A protein surface that mixes hydrophobic side chains with long, charged ones poses a double problem: a binder must cover the nonpolar groups without cutting the charges off from water or a partner. The site considered here, on an Sm domain-containing protein from the TACK group, sets leucines, valines and tyrosines on β-strands beside arginines in loops.

The target sequence is: MEMSKYSEQDDMTAKNPLSVIFKHVGSTITVVLKSGEKYTGILSKVDNYMNLLIDEAIEEYGDKTTRYGRVLIRGNNILYIQLNKL

The starting binder is an antibody Fv: VH: QVQLVQSGAEVKKPGSSVKVSCKASGYTSSDYVDSWVRQAPGQGLEWMGRILPLFDDTNYAQKFQGRVTITADKSTSTAYMELSSLRSEDTAVYYCARIGLDFPGGELNEYWGQGTTVTVSS VL: QSVLTQPPSASGTPGQRVTISCSGSSSKIRRARFNWYQQLPGTAPKLLIYDNNKRPRGVPDRFSGSKSGTSASLAISGLQSEDEADYYCAAQPGPLSPWVFGGGIKLTVL

Predicted complex (target, then binder):
């Protein structure tokens, strides 16, 4: 996908992390929790508190990998989100 | 004090439907999952499905897929389970259970309704 | 086919310590949180242990839980006649996942 389509309004959207996350609904994302778990899957839904539903979620924790399917991630547990990654 | 109150017992004919309600009072958590679990006479507990009202997201056990519908009304803190095409094997006590999700480092909030007896007989 | 296996029955005498087991074999439940439920005849299940080893407020400390891999245990010390009930283990791999129940175990207090 062409990333150069972002405009100056995208700069203002980038200052609002929630707006950036909403644009990635339907895309694969990676979410790392404060407790150390890493979830990779398709972002299905997000709300105004950055609670996330992730489809086909794969959890990585230490050297263990677990497939969960659909997972709810609470916004207050998120350390960071990696967008547009495999 | 939190209390889950379910609708009353029902006697149903085969082929009909039943809708059981589960209303929470005294519950302060805004984020929760409502699960439905049934128990046939003399049998163990069987999970039927759940709803996450936050996103109106449902998941049903494969055995009940196509016959069960779980819904919620957040404004009244009430969940509903509807089971269609009833058979004699659906005779059971139906329980709702609510689990709070907005509980960082705190005590688990899990509550069970009193159960609703559904009898399916010809 | 995630199944939790419990022995069908157990017994003990008042004052004794009994341990009730729950065994799973699926890798899906390795990270699962185990709950234990007590069910008296004609009543709803009552949560005794959540998150493997935690007790809700109001549950006596003579009830304790533990987990090892895909298996869980409930220990009841100082057994009392009122502990005669059915006990179920349950596992949930993730918060939105289906509950996996054991078949239940009838505890008789002699």
């Amino acid at each position: 996908m062409e990333m150069s389509k972002y405009s100056e309004q995208d700069d203002m959207t980038a200052k609002n992390p929630l707006s950036v996350i909403f644009k990635h609904v339907g895309s694969t994302i990676t979410v790392v929790l404060k407790s150390g778990e890493k979830y990779t899957g398709i972002l299905s839904k997000v709300d105004n508190y950055m609670n996330l539903l992730i489809d086909e979620a794969i959890e990585e924790y230490g050297d263990k990998t677990t497939r969960y399917g659909r997972v709810l991630i609470r916004g207050n547990n998120i350390l960071y989100i990696q967008l547009n990654k495999l | 004090q939190v209390q889950l109150v379910q609708s009353g017992a029902e006697v149903k004919k085969p082929g009909s439907s039943v809708k059981v309600s589960c209303k929470a009072s005294g519950y302060t958590s805004s984020d929760y999952v409502d699960s439905w679990v049934r128990q046939a006479p003399g049998q163990g507990l069987e999970w039927m499905g759940r709803i996450l009202p936050l996103f109106d997201d449902t998941n049903y056990a494969q055995k009940f897929q196509g016959r069960v519908t779980i819904t919620a009304d957040k404004s009244t803190s009430t969940a509903y389970m509807e089971l269609s095409s009833l058979r004699s094997e659906d005779t059971a006590v139906y329980y709702c259970a609510r689990i709070g999700l907005d509980f960082p480092g705190g005590e688990l909030n899990e509550y069970w309704g009193q159960g609703t007896t559904v009898t399916v007989s010809s | 086919q995630s199944v939790l296996t419990q022995p069908p029955s157990a017994s003990g005498t008042p004052g004794q310590r009994v341990t009730i087991s729950c065994s799973g074999s699926s890798s899906k439940i390795r990270r699962a949180r185990f709950n234990w439920y007590q069910q008296l005849p004609g009543t709803a299940p009552k949560l005794l242990i959540y998150d493997n080893n935690k007790r809700p407020r109001g549950v006596p400390d003579r009830f304790s839980g533990s987990k090892s891999g895909t298996s869980a245990s409930l220990a009841i010390s100082g057994l009392q006649s009122e502990d005669e009930a059915d006990y179920y283990c349950a596992a949930q791999p993730g918060p939105l996942s289906p509950w996996v129940f054991g078949g239940g175990i009838k505890l008789t207090v002699l």

Residues are numbered sequentially along each chain, and VH or VL marks those of the binder. All structures and binding outcomes are computed predictions, not measurements. Each step modifies the template, the best design so far.

Step 1 makes VH Leu52Ile + Pro104Leu. VH Leu52 grazes target Leu53 and Leu72, while the proline has no stable contact. The variant comes out far behind in the prediction. The binder shifts, with the isoleucine against target Leu53 and the new leucine near target Asn77, and VH Phe55 loses its backbone hydrogen bond to target Lys45. Branching closer to the backbone at VH 52 may displace CDR-H2.

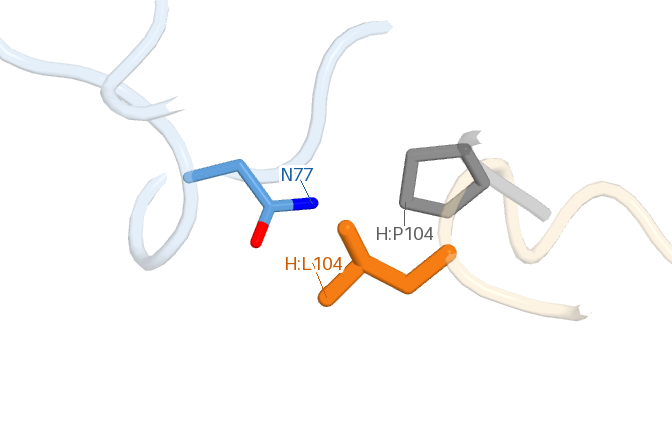
VH Pro104Leu is shown near target Asn77, with the old side chain gray, the new one orange and the target blue. In every panel, a dashed line is a polar contact in that particular model; a bond that most other predictions lack is treated as absent in the text.

Step 2 tries VH Leu52Ile + Asn109Thr, the asparagine having no regular partner on the target. The pair is predicted to be strongly deleterious. The threonine makes no contact either, but the binder shifts again and VH Asp57 stops resting against target Arg70. Suspicion falls on the isoleucine common to both steps.

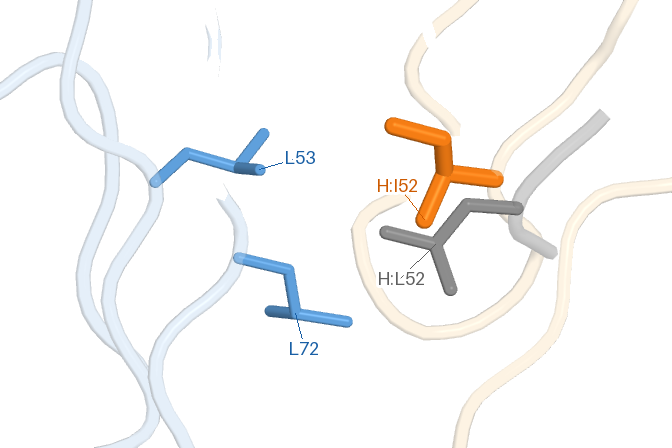
VH Leu52Ile is shown with target Leu53 and Leu72.

Step 3 introduces VH Asp102Gln + VL Lys28Asn. The aspartate brushes target Arg74, and the lysine holds no contact. The change is predicted to be neutral, so the template stays. Neither new residue engages the target. VL Arg33 gains a hydrogen bond to target Tyr68, perhaps offset by repulsion as VL Arg31 meets target Arg67.

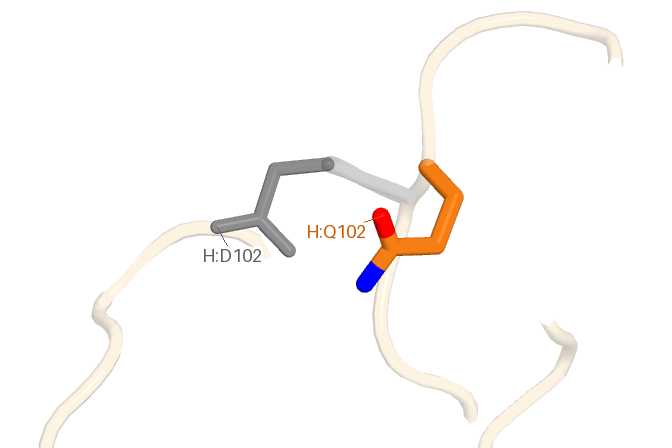
VH Asp102Gln is shown with no target residue close enough to draw.

Step 4 makes VH Phe55Glu + VL Pro93Ala. Besides its backbone hydrogen bond, the phenylalanine lies against target Lys45, Val46, Asp47, Asn51, Leu53 and Leu72; the proline skims target Tyr68. By the model, the variant is less likely to bind. It docks differently, with the glutamate paired to target Lys23 and the alanine near target Val25 and Gly26. A carboxylate probably cannot substitute for a ring on this partly nonpolar patch.

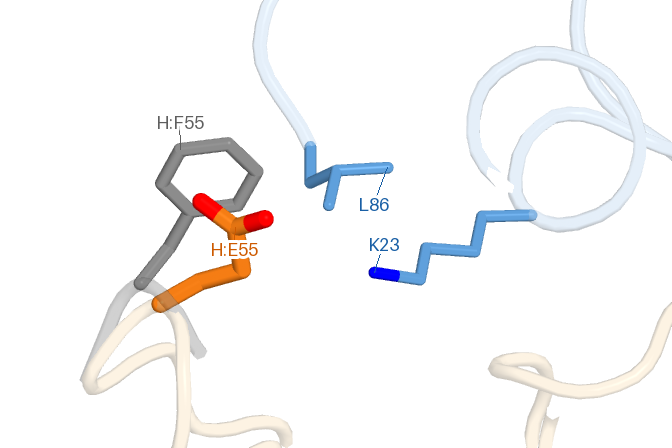
VH Phe55Glu is shown with target Lys23 and Leu86.

Step 5 tests VH Leu54Phe + Glu110Gln. The leucine rests on target Asn51, whereas the glutamate has no lasting contact. This design comes out behind in the prediction. The ring keeps target Asn51 and adds Leu72, and VH Pro104 reaches target Leu33 and Tyr39. However, VH Arg50 approaches target Arg70, and their repulsion may outweigh the added packing.

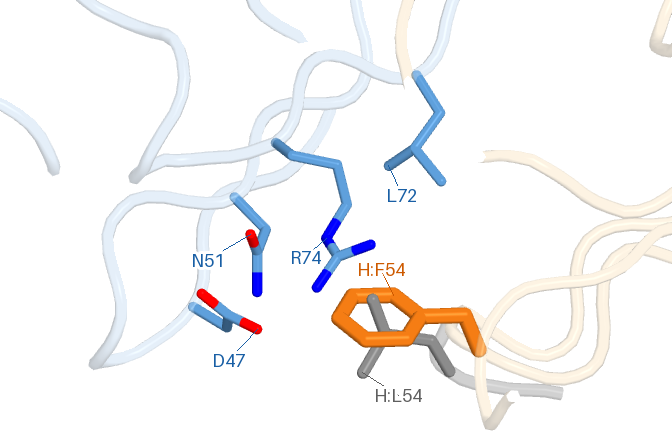
VH Leu54Phe is shown with target Asp47, Asn51, Leu72 and Arg74.

Step 6 makes VH Ile99Asn + Pro104Leu in CDR-H3, where neither original residue consistently touches the target. The pair is predicted to be beneficial and enters the template. The asparagine makes no contact, and the leucine only grazes target Tyr39 and Asn77. These contacts explain little; a change in loop shape or flexibility is possible.

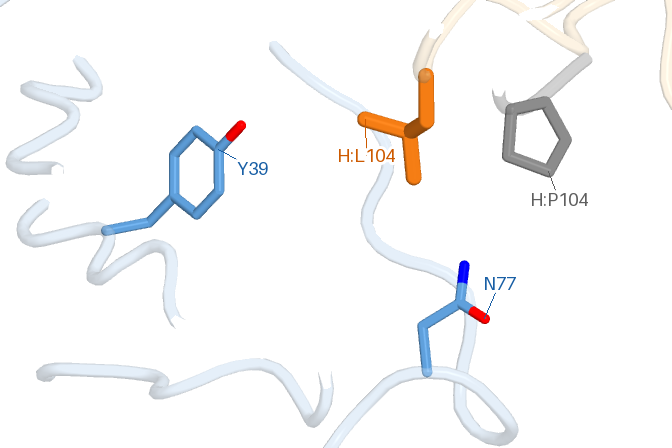
VH Pro104Leu is shown with target Tyr39 and Asn77.

Step 7 introduces VH Asp31Trp + Asp57Ile. These aspartates form salt bridges with target Arg74 and Arg70, respectively, and the second also lies against target Leu53. The variant is far less likely to bind, by the model. No reliable docking emerges, plausibly because both arginines lose their countercharges to hydrophobic groups.

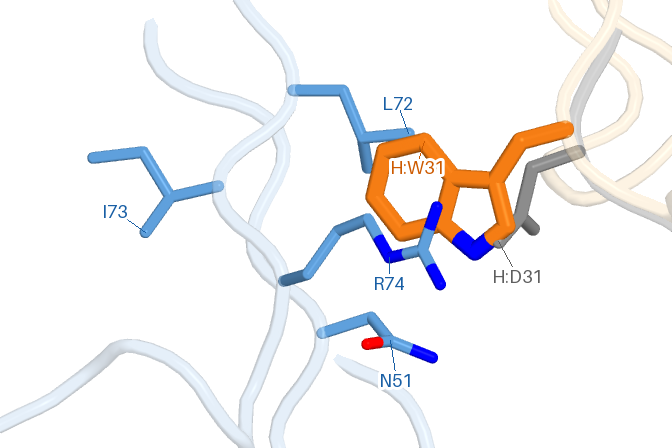
VH Asp31Trp is shown with target Asn51, Leu72, Ile73 and Arg74.

Step 8 combines VH Leu52Ile + Leu54Phe. The first leucine lightly touches target Leu53 and Leu72, and the second now sits against target Asn51 and Leu72. The combination falls far behind in the prediction. The binder moves, bringing the isoleucine to target Leu72 and the ring to target Asp47, while VH Asp31 loses its packing against target Arg74. A shift again accompanies the isoleucine, suggesting that shape matters here beyond hydrophobicity.

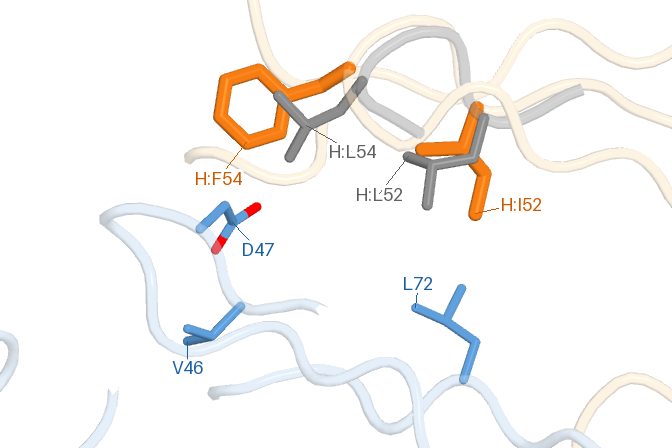
VH Leu52Ile + Leu54Phe is shown with target Val46, Asp47 and Leu72.

Step 9 makes VH Ser30Asn + Phe103Ser. VH Ser30 has no stable contact, and the phenylalanine just reaches target Leu72. The predicted effect is neutral, and the template is retained. Neither new side chain engages the target, although VH Asp102 gains a salt bridge to target Arg74. The ring at VH 103 appears dispensable.

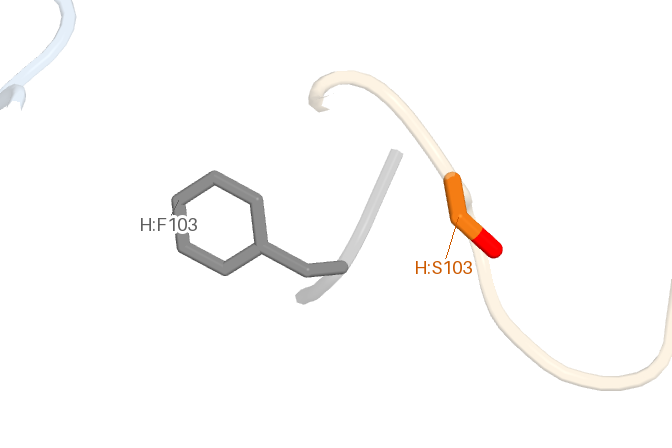
VH Phe103Ser is shown with no target residue within drawing range.

Step 10 tries VH Phe103Leu + VL Pro93Glu, replacing residues that brush target Leu72 and Tyr68, respectively. The variant comes out ahead in the prediction and becomes the template. The new leucine has no firm contact, and the glutamate only skims target Arg67 and Tyr68. Elsewhere, VH Leu52 settles against target Leu53, VH Leu101 against target Leu72, and VL Arg33 against target Tyr68. The gain may reflect this closer fit, or attraction between the glutamate and target Arg67.

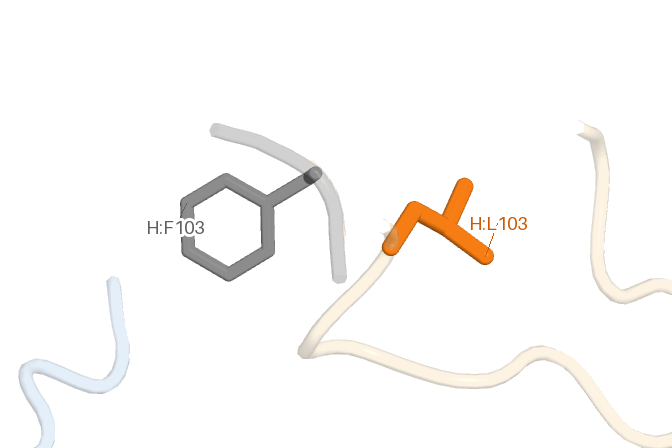
VH Phe103Leu is shown with no target residue near enough to include.

Step 11 restores two starting residues with VH Asn99Ile + VL Glu93Pro. The asparagine has no steady partner, and the glutamate lies at the edge of target Arg67 and Tyr68. The reversal is predicted to be strongly deleterious. The isoleucine makes no contact and the proline still grazes target Tyr68, so contacts hardly account for the loss. At least one of the two positions evidently matters, perhaps through loop conformation or charge.

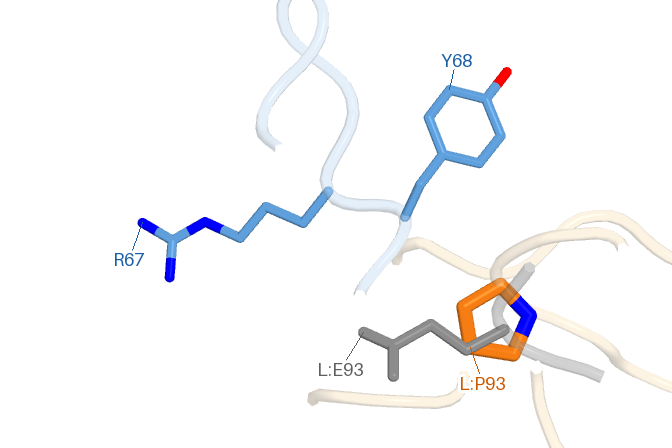
VL Glu93Pro is shown with target Arg67 and Tyr68.

Step 12 makes VH Ser30Asn + Leu101Val. The serine now lightly touches target Arg74, and the leucine rests on target Leu72. By the model, this design is more likely to bind, and both replacements join the template. The asparagine hydrogen-bonds to target Arg74, the valine keeps target Leu72, and VH Leu103 meets target Tyr68. The longer polar side chain may help, but it formed no such bond in step 9, so its value probably depends on its surroundings.

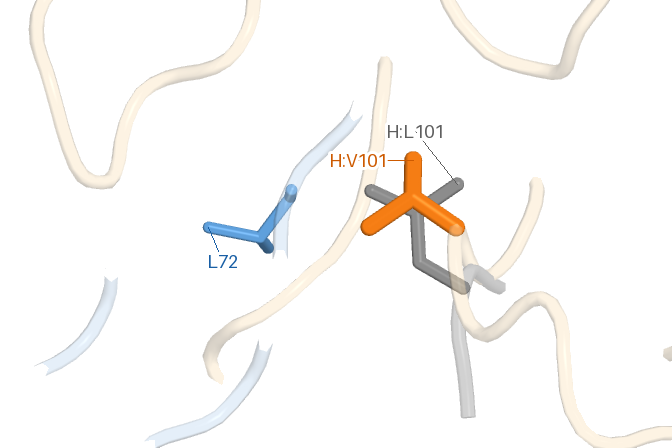
VH Leu101Val is shown with target Leu72.

Step 13 introduces VH Leu52Thr + Asp57Pro. Both old residues contact target Leu53, and the aspartate pairs with target Arg70. The variant comes out far behind in the prediction, with no dependable binding geometry. Proline removes the charge and restricts the backbone, while threonine offers less nonpolar surface; either could unsettle CDR-H2.

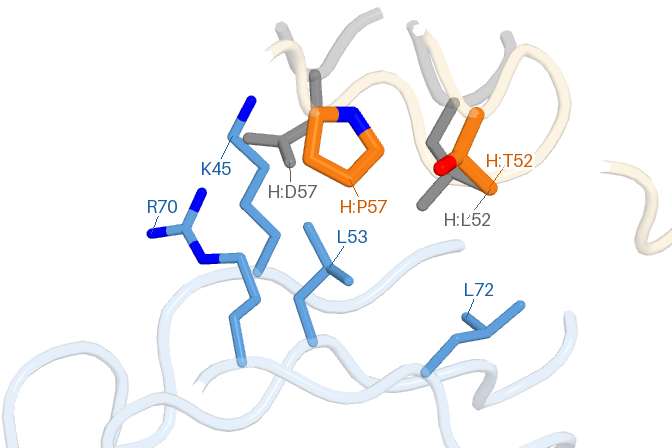
VH Leu52Thr + Asp57Pro is shown with target Lys45, Leu53, Arg70 and Leu72.

Step 14 tests VL Arg33Tyr + Leu96Phe. The arginine lies against target Tyr68, and the leucine against target Arg70 and Val71. The pair is predicted to be highly deleterious. The tyrosine holds no contact, while the phenylalanine keeps the leucine's partners and adds target Leu72. Packing is also lost between VH Asp57 and target Arg70, and between VL Arg31 and target Arg67. The larger ring may crowd its neighbors, or the missing arginine may loosen this edge.

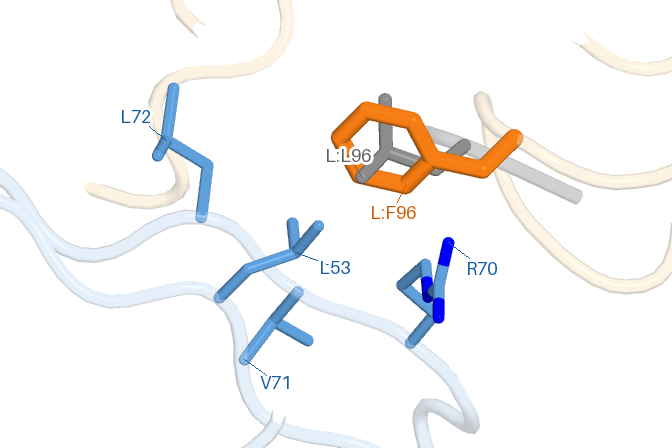
VL Leu96Phe is shown with target Leu53, Arg70, Val71 and Leu72.

Step 15 makes VH Leu52Gly + Asp57Phe, again at the residues that cover target Leu53 and pair with target Arg70. The model rates the variant much less likely to bind and cannot place it with confidence. Glycine presumably leaves a gap, and phenylalanine cannot supply the salt bridge.

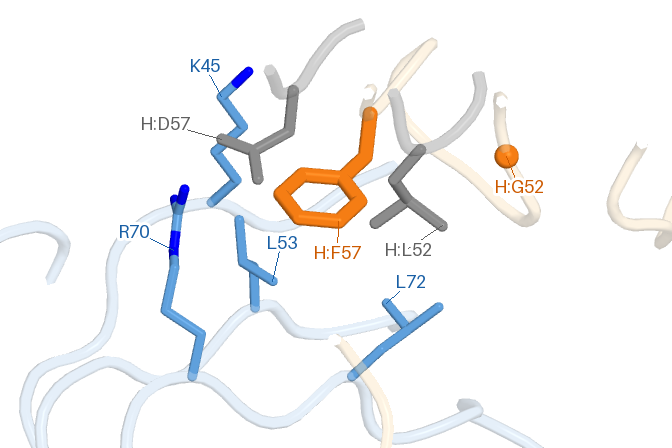
VH Leu52Gly + Asp57Phe is shown with target Lys45, Leu53, Arg70 and Leu72.

Step 16 tries VH Phe55Glu + Val101Met. The phenylalanine covers its original patch plus target Leu52, and the valine touches target Leu72. This design falls far behind in the prediction and has no well-defined docking. As in step 4, exchanging the ring for a charge is the likely cause, although the methionine may contribute.

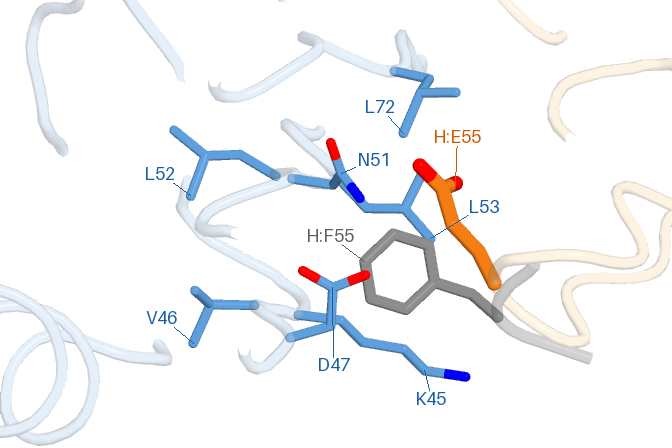
VH Phe55Glu is shown with target Lys45, Val46, Asp47, Asn51, Leu52, Leu53 and Leu72.

Step 17 makes VH Asp57Tyr + VL Glu93Arg. The aspartate bridges to target Arg70, and the glutamate now rests against target Tyr68. The change is predicted to be strongly deleterious, and the binder's placement becomes uncertain. Removing two negative charges and adding a positive one probably suits this arginine-rich face poorly.

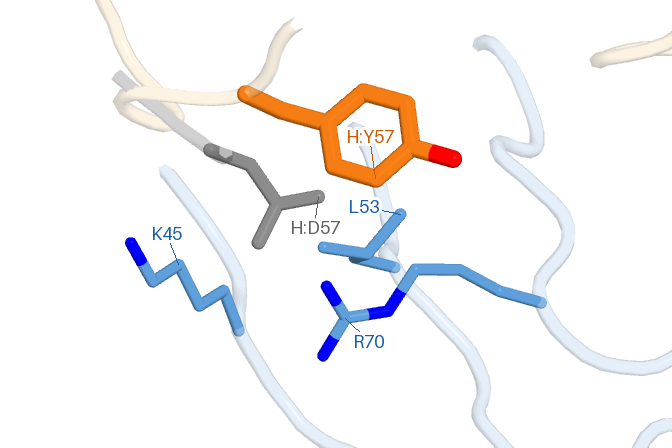
VH Asp57Tyr is shown with target Lys45, Leu53 and Arg70.

The best design is the template from step 12, which comes out far ahead of the start in the prediction and has a confidently modelled interface. It carries VH Ser30Asn + Ile99Asn + Leu101Val + Phe103Leu + Pro104Leu and VL Pro93Glu.

Its sequence is: VH: QVQLVQSGAEVKKPGSSVKVSCKASGYTSNDYVDSWVRQAPGQGLEWMGRILPLFDDTNYAQKFQGRVTITADKSTSTAYMELSSLRSEDTAVYYCARNGVDLLGGELNEYWGQGTTVTVSS VL: QSVLTQPPSASGTPGQRVTISCSGSSSKIRRARFNWYQQLPGTAPKLLIYDNNKRPRGVPDRFSGSKSGTSASLAISGLQSEDEADYYCAAQEGPLSPWVFGGGIKLTVL

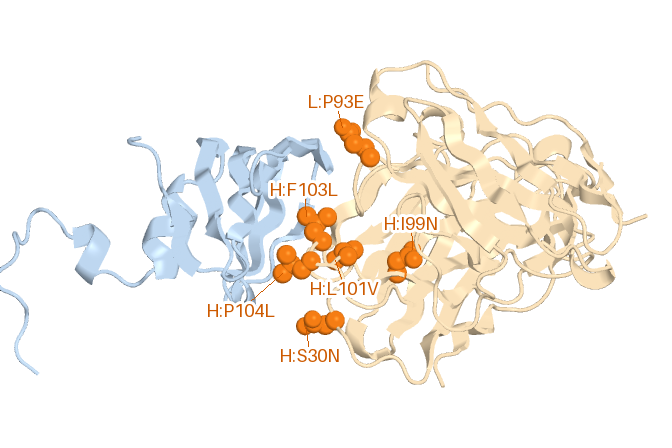
The final complex is shown with the target pale blue, the binder pale orange and the side chains that differ from the start as orange spheres.

For this target, the predictions favor a hydrophobic center flanked by partners for the arginines. VH Phe55 lies across the strands, with leucines at VH 52 and 54 helping to cover target Leu53 and Leu72. VH Asp57 pairs with target Arg70, while VH Asp31 and Asn30 engage target Arg74. Aliphatic residues at VH 101, 103 and 104 extend the cover from target Leu72 to Tyr68, Tyr39 and Leu33, and VL Leu96 meets target Arg70 and Val71. VL Arg33 and Glu93 border target Tyr68, and the glutamate is favored together with VH Asn99, which itself makes no contact.

The predictions disfavor designs with a glutamate at VH 55, a β-branched residue or glycine at VH 52, or the interface aspartates removed. Designs with new rings at VH 54 or VL 96 also fall behind, even where the ring touches more of the target. Because replacements come in pairs, these preferences are firmest where they recur with different partners, at VH 52, 55 and 57.